The target is the PIN domain nuclease of a toxin-antitoxin system from Moraxellaceae.

Target sequence: MKLLLDTHTALWLFNHHEHLSANVKALLLDENNSLHISIASVWEVAIKNSLGKLSDFSGGLQAFLSAIQRSQIELVPIAVKHIQLIESLPFIHRDPFDRLLIATAQSNTMTILTADANIQKYDVKWQW

Starting minibinder sequence: VNYMATGNPYLGAMVAEDVVRENPDSDDPDVRELRELAERFKTADDDEARRIAARIAEVLERLAAQ

The two are predicted to dock like this:
């Protein structure tokens, strides 16, 4: 499976593994799965750090980018087609980062690793 | 599970932390070493992180062979 980590799942993989479910850990360890992080999560981390809300991950955006490189997880760019899909998403919640993540997963046939109940309400594949 | 084949040291550290958590009272030298390696990984630079990940894999393979 192509796995897309939401922002919290990525942060927890890089620090505080205890927050990951047993199911998510099994999926991460399965060599038949490919791991992905969206640039939208990079953007969200930058915003959270600028607001002083990134307490689980010292070193800010540079540390997050370094962890992605060290982990060899694929960084997925934002494409115009992802943005176009947002227009047709039901407005279940207002988080633009989540909605872009959902559109990315739909466009690339990915399963989102997320504990976020708001993402889980969309017509998208997810695991936790 | 082949987390070393992917080159992702965070997966190795995750497994090491789980082994330590599952064996809180162990006197096993390998479990003690995993605890120390997982702690050092949190502040390691890239070169040290690679060495720690390789050592974790060796210790985990030894534990699995028992």
């Amino acid at each position: 499976m192509k796995l897309l980590l939401d922002t919290h799942t990525a942060l927890w993989l890089f620090n505080h593994h205890e927050h990951l479910s047993a199911n998510v850990k099994a999926l991460l360890l399965d060599e038949n799965n490919s791991l992905h992080i969206s640039i939208a999560s990079v953007w969200e981390v930058a915003i959270k750090n600028s607001l002083g809300k990134l307490s689980d991950f010292s070193g800010g955006l540079q540390a997050f980018l370094s962890a992605i490189q060290r982990s060899q997880i694929e960084l997925v760019p934002i494409a115009v087609k992802h943005i176009q899909l947002i227009e047709s998403l039901p407005f279940i919640h207002r988080d633009p980062f989540d909605r872009l993540l959902i559109a990315t997963a739909q466009s690339n046939t990915m399963t989102i690793l997320t504990a976020d109940a708001n993402i889980q309400k969309y017509d998208v594949k997810w695991q936790w | 599970v082949n987390y070393m084949a992917t080159g992702n040291p965070y997966l190795g550290a995750m497994v090491a932390e789980d082994v330590v958590r599952e064996n809180p009272d162990s006197d096993d030298p390998d479990v003690r070493e995993l605890r120390e390696l997982a702690e050092r990984f949190k502040t390691a630079d890239d070169d040290e992180a690679r060495r720690i990940a390789a050592r974790i894999a060796e210790v985990l393979e030894r534990l699995a062979a028992q």

Every structure and every effect on binding described here was predicted by computation, not measured.

## Trial 1: N8H

The binder substitution N8H was predicted to weaken binding greatly. N8, in the loop leading into helix 1, had rested against target S71, and with histidine there the binder could not be placed with confidence. The ring may have been too bulky for that spot. The starting design remained the baseline.

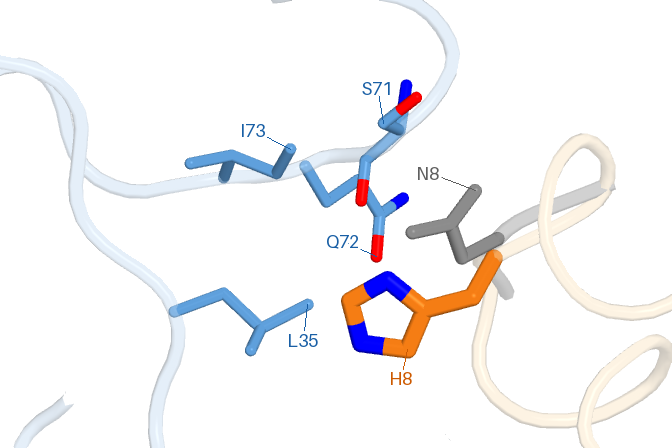
N8H beside target L35, S71, Q72 and I73, with the old side chain in gray, the new one in orange and target residues in blue. Each close-up shows one of several predicted models, with close polar atoms joined by dashes; some don't hold up in repeat predictions, and the text doesn't count them.

## Trial 2: N2S

N2S left predicted binding essentially unchanged and was not kept. In the binder's opening loop, serine settled against target E31, which asparagine had only grazed, while binder P9 lost its contact with target R70. The two changes may have offset each other, or neither mattered much.

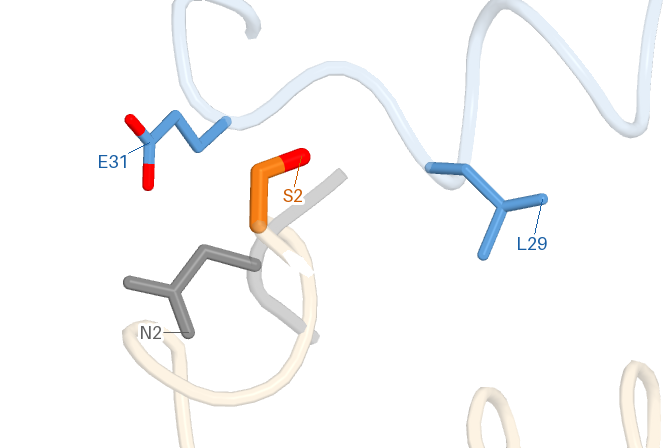
N2S with target L29 and E31.

## Trial 3: L11R

With L11R, the design was predicted to bind far more weakly. L11, on helix 1, had lain against target L28 and L29, and the arginine variant found no reliable binding mode. A long, charged side chain probably suited this hydrophobic patch poorly.

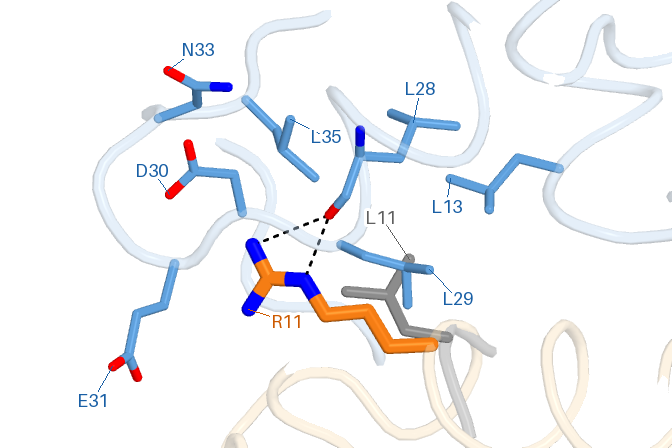
L11R among target residues including L13, L28, L29 and E31.

## Trial 4: L11A

L11A was also predicted to weaken binding sharply. The leucine's packing against target L28 and L29 gave way to an uncertain pose. Since alanine adds neither charge nor bulk, the two substitutions together suggested that the position needed a sizeable hydrophobic side chain.

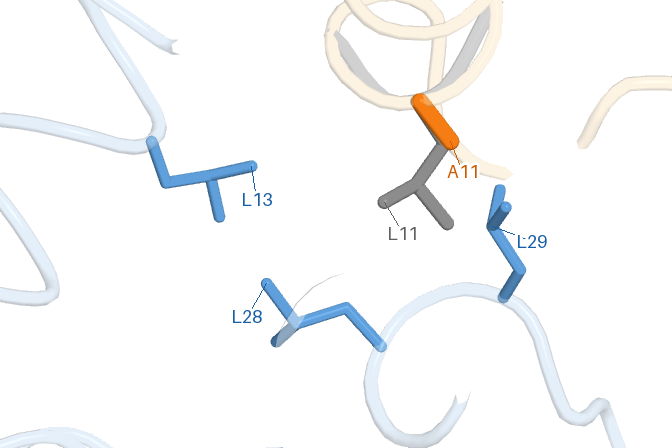
L11A with target L13, L28 and L29.

## Trial 5: M14F

The M14F variant was predicted to bind much more weakly. From helix 1, M14 had reached target H17, K25 and L29, whereas phenylalanine yielded no convincing complex. Both are hydrophobic, so the likely difference was shape: methionine can bend to fit between neighbours where a rigid ring cannot.

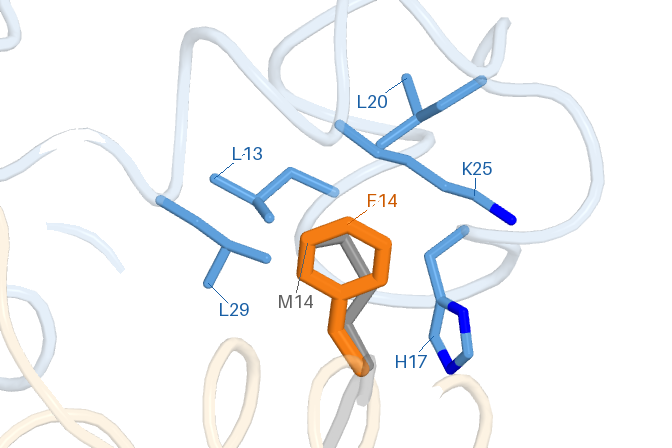
M14F amid target L13, H17, L20, K25 and L29.

## Trial 6: D18K

Reversing a charge with D18K was predicted to weaken binding severely. D18, on helix 1, had formed a salt bridge with target K25, and the lysine variant had no dependable placement. Presumably an attraction had become a repulsion. The baseline was still the starting design.

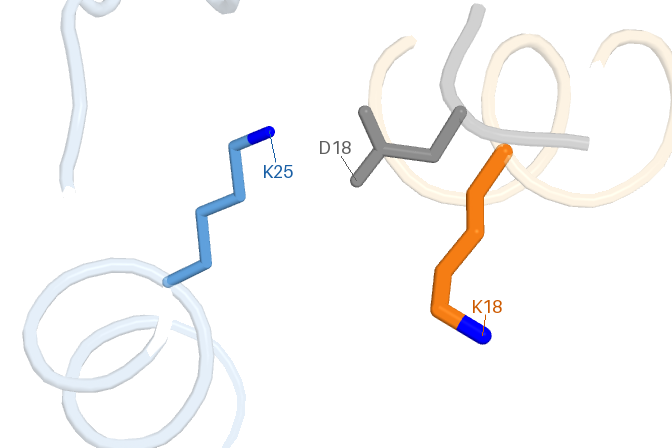
D18K and target K25.

## Trial 7: A13V

A13V was predicted to strengthen binding. Alanine at this helix 1 position had scarcely reached target H17, while valine packed against it. The added methyl groups plausibly closed a small gap at the interface. The A13V design became the baseline.

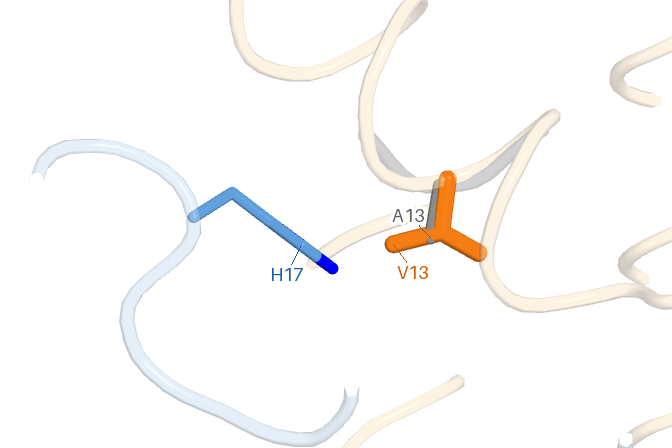
A13V next to target H17.

## Trial 8: V13P

Changing the same position again, V13P, was predicted to weaken binding greatly. Proline only brushed target H17, and the backbone of binder A44 lost its hydrogen bond to target R70. Binder Y10 gained a hydrogen bond to that arginine, while binder E17 came near the like-charged target E18. Beyond the lost packing, proline may have distorted helix 1, since it has no amide hydrogen to donate. Valine stayed.

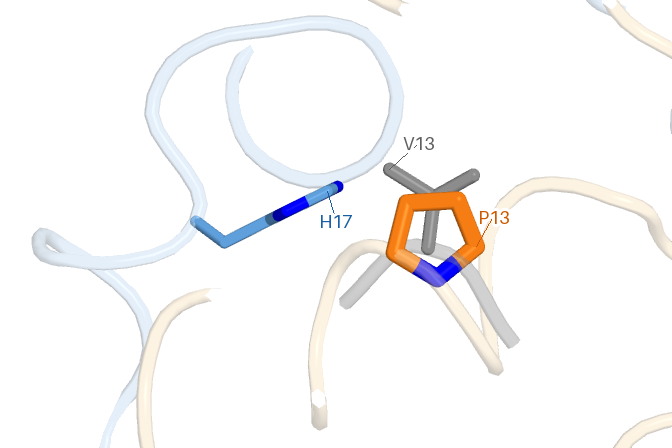
V13P next to target H17.

## Trial 9: M14H

With M14H, the binder was predicted to bind far more weakly. Methionine's contacts with target H17, K25 and L29 were replaced by no trustworthy arrangement. Histidine is more polar than phenylalanine but is also a flat ring, which again suggested a need for a flexible, nonpolar chain.

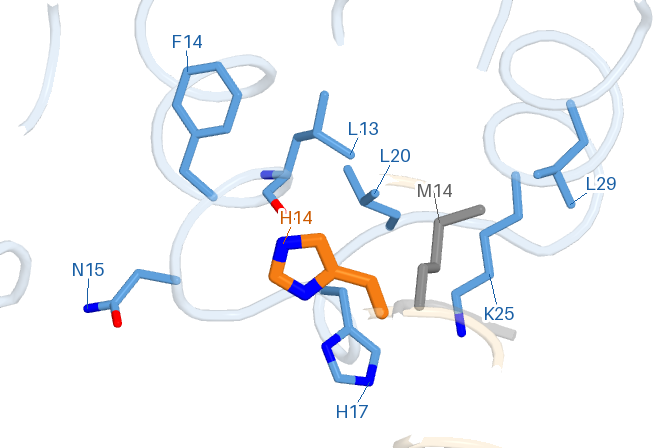
M14H among target residues including H17, L20, K25 and L29.

## Trial 10: A5Y and E17R

Together, A5Y and E17R were predicted to weaken binding sharply. In the baseline, loop residue A5 had lightly touched target E31, and E17 on helix 1 had hydrogen-bonded to target H17. The double variant could not be positioned reliably. Either the bulky tyrosine or the reversed charge could have been responsible, and neither was kept.

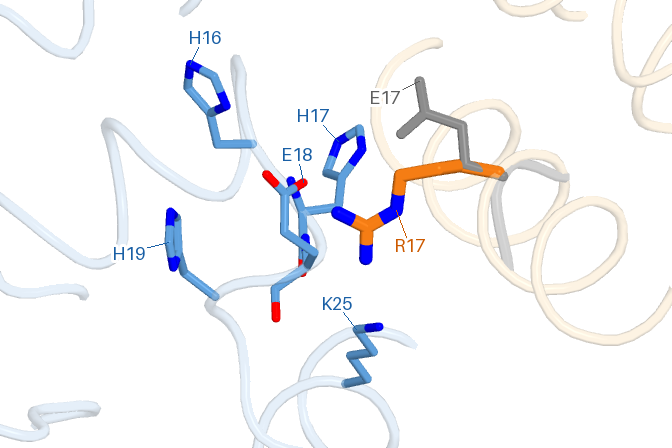
E17R, with the variant laid onto the earlier design's pose, near target H16, H17, E18, H19 and K25.

## Trial 11: G12P

The G12P variant was predicted to bind more tightly. Neither glycine nor proline made a lasting contact with the target, so the contacts did not explain the gain. Position 12 lay within the first turn of helix 1, where proline is more easily tolerated than further along, and replacing a flexible glycine may have steadied the local backbone. The baseline now carried G12P and A13V.

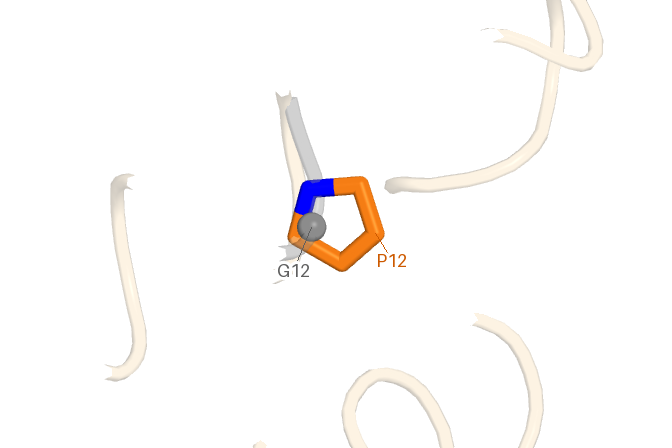
G12P, with no target residue close enough to be drawn.

## Trial 12: Y3F and E17Q

Pairing Y3F with E17Q was predicted to weaken binding greatly. Phenylalanine in the opening loop still lay against target L29, and glutamine kept the hydrogen bond to target H17 while also packing against it. Binder Y10 even gained a hydrogen bond to target R70. These contacts offered no explanation, and the effects of removing the hydroxyl and removing the charge could not be separated.

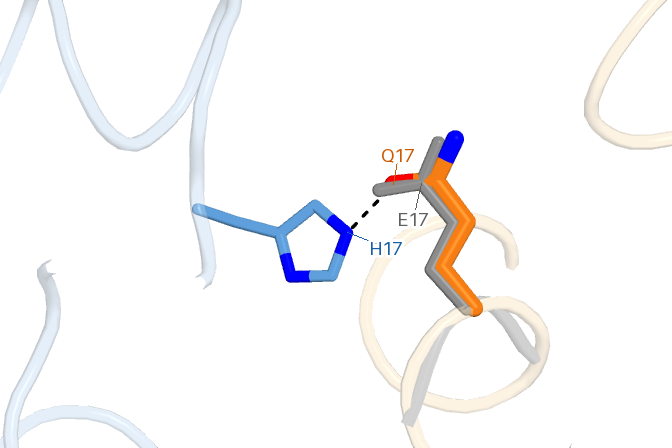
E17Q beside target H17.

## Trial 13: Y10F and M14N

A design carrying Y10F and M14N was predicted to bind much more weakly. Y10, near the start of helix 1, had nestled among target L13, F14, A67, R70 and S71, while binder M14 had met target H17, K25 and L29. No well-defined complex emerged for the variant. A short, polar asparagine seemed a poor substitute for methionine, but the missing tyrosine hydroxyl may also have counted.

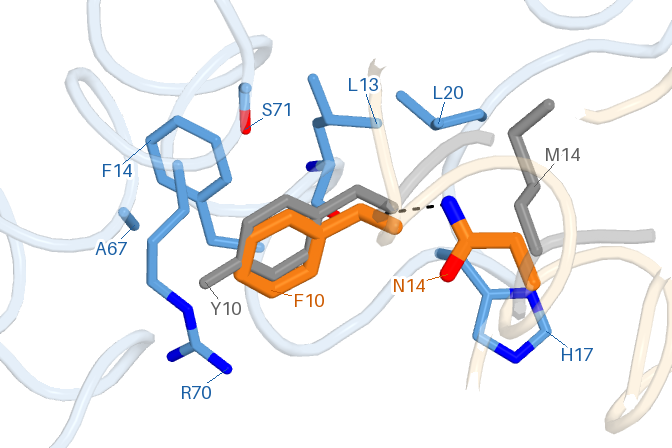
Y10F and M14N with target L13, F14, H17, L20, A67, R70 and S71.

## Trial 14: E17S

On its own, E17S was predicted to weaken binding. Glutamate had hydrogen-bonded to target H17, which serine hardly touched. This suggested that the reach of glutamate, and perhaps its charge, was useful here, and the baseline retained it.

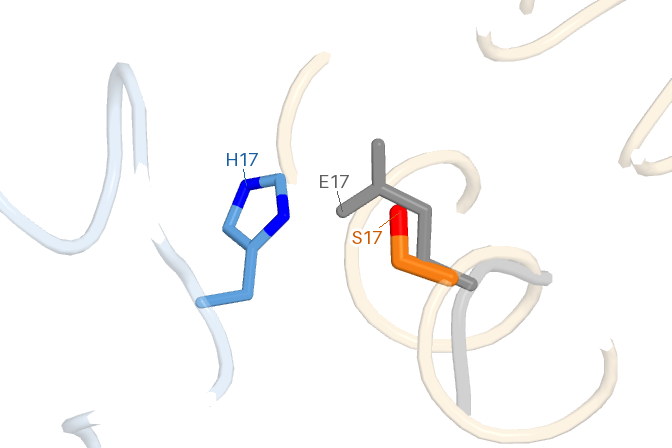
E17S beside target H17.

## Trial 15: L11A

L11A, now made in the baseline with G12P and A13V, was again predicted to weaken binding severely. Leucine had packed against target L28, whereas alanine made only glancing contact with target L29. Binder M14 picked up a contact with target L28, but this apparently could not replace the hydrophobic bulk of the leucine.

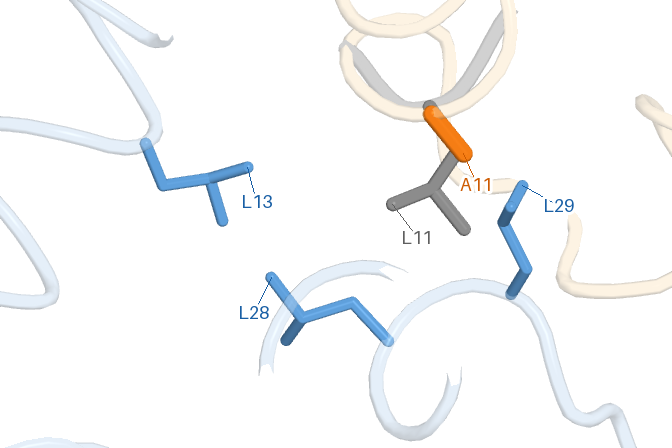
L11A near target L13, L28 and L29.

## Trial 16: M14A and E17D

With M14A and E17D combined, the design was predicted to bind far more weakly. Alanine kept methionine's contact with target H17 but lost target K25 and L29, while aspartate preserved the hydrogen bond to target H17. Binder V15 also lost target L29, although binder L11 gained it and binder V13 regained packing against target H17. The lost methionine packing was a plausible cause, but a cost from the shorter acid could not be excluded.

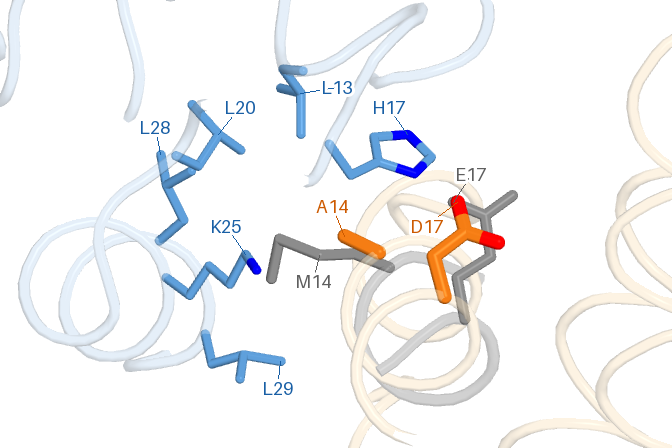
M14A and E17D with target L13, H17, L20, K25, L28 and L29.

## Trial 17: Y10R

Y10R was predicted to weaken binding drastically. Tyrosine had occupied the site lined by target L13, F14, A67, R70 and S71, and with arginine the binder's position became uncertain. The substitution probably sacrificed aromatic packing while bringing a positive charge close to hydrophobic residues and to target R70.

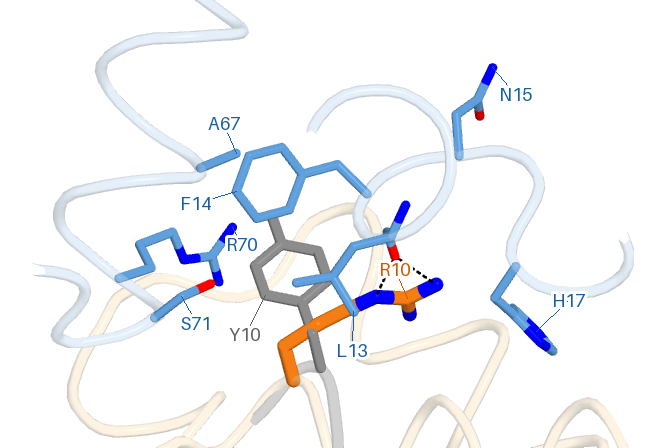
Y10R among target residues including L13, F14, A67, R70 and S71.

## Trial 18: M4L and P9L

M4L and P9L together were predicted to strengthen binding. Position 4, in the opening loop, had no persistent target contact before or after. At the start of helix 1, L9 kept proline's packing against target R70 and added a backbone-to-backbone hydrogen bond with it. Binder N8 gained a hydrogen bond to the backbone of target S71, and binder L11 recovered its contact with target L29.

Leucine has the amide hydrogen that proline lacks, which could account for the new bond at position 9, although neither substitution was tested alone. Both joined the baseline.

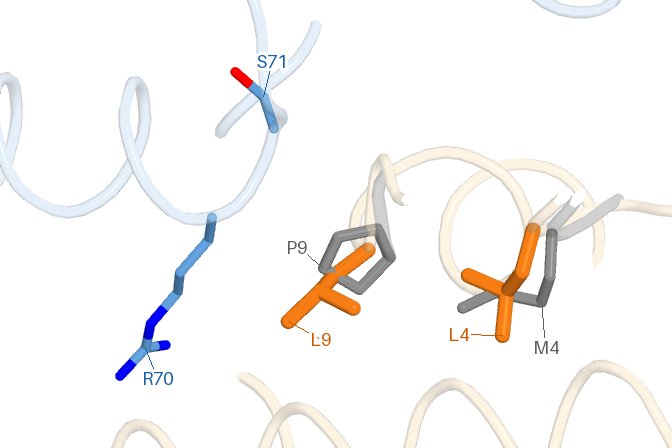
P9L and M4L with target R70 and S71.

## Trial 19: D18S

The D18S variant was predicted to bind more weakly. Aspartate's packing and salt bridge with target K25 were exchanged for a hydrogen bond from serine. Elsewhere, binder V13 gained packing against target H17, binder E17 approached the like charge of target E18, and binder A49 lost contact with target R70. A neutral hydrogen bond seemed only a partial replacement for the charge pair, and aspartate stayed.

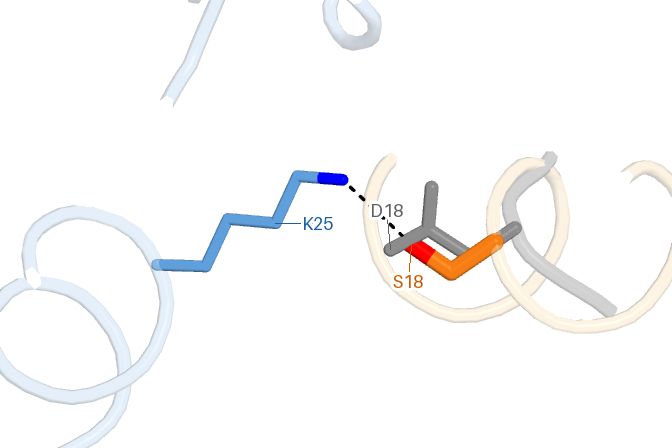
D18S and target K25.

## The final design

The best design came from trial 18 and carried M4L, P9L, G12P and A13V. It was predicted to bind far more tightly than the starting design, with a confidently modelled interface.

Final sequence: VNYLATGNLYLPVMVAEDVVRENPDSDDPDVRELRELAERFKTADDDEARRIAARIAEVLERLAAQ

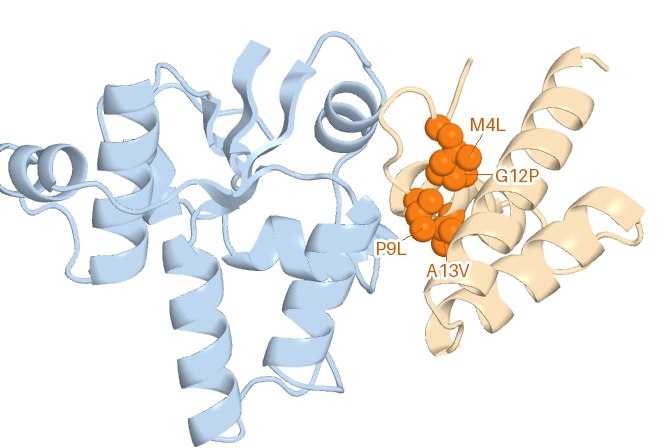
The whole final complex, with the target in pale blue, the binder in pale orange and the side chains that differ from the start as orange spheres.

## What this target wants from a binder

The predictions favored a largely hydrophobic face on binder helix 1. It comprised an aromatic Y10 among target L13, F14, A67, R70 and S71, a full-sized leucine at position 11 against target L28 and L29, and a flexible M14 across target H17, K25 and L29. Further along, they favored glutamate at binder position 17 to hydrogen-bond with target H17, and aspartate at 18 to pair with target K25.

Around target R70 and S71, the favored design made hydrogen bonds to the target backbone through binder N8 and L9, the latter introduced together with L4. Binder A44, D46 and A49 also engaged target R70, but were never varied. Proline at binder position 12 and valine at 13 each improved predicted binding, though the proline made no steady target contact and the valine's packing against target H17 did not persist in the final model.

On the binder, the predictions argued against positive charge at 10, 11 or 18, a ring at 14, histidine at 8, proline at 13, and trimming 11 to alanine or 17 or 18 to serine.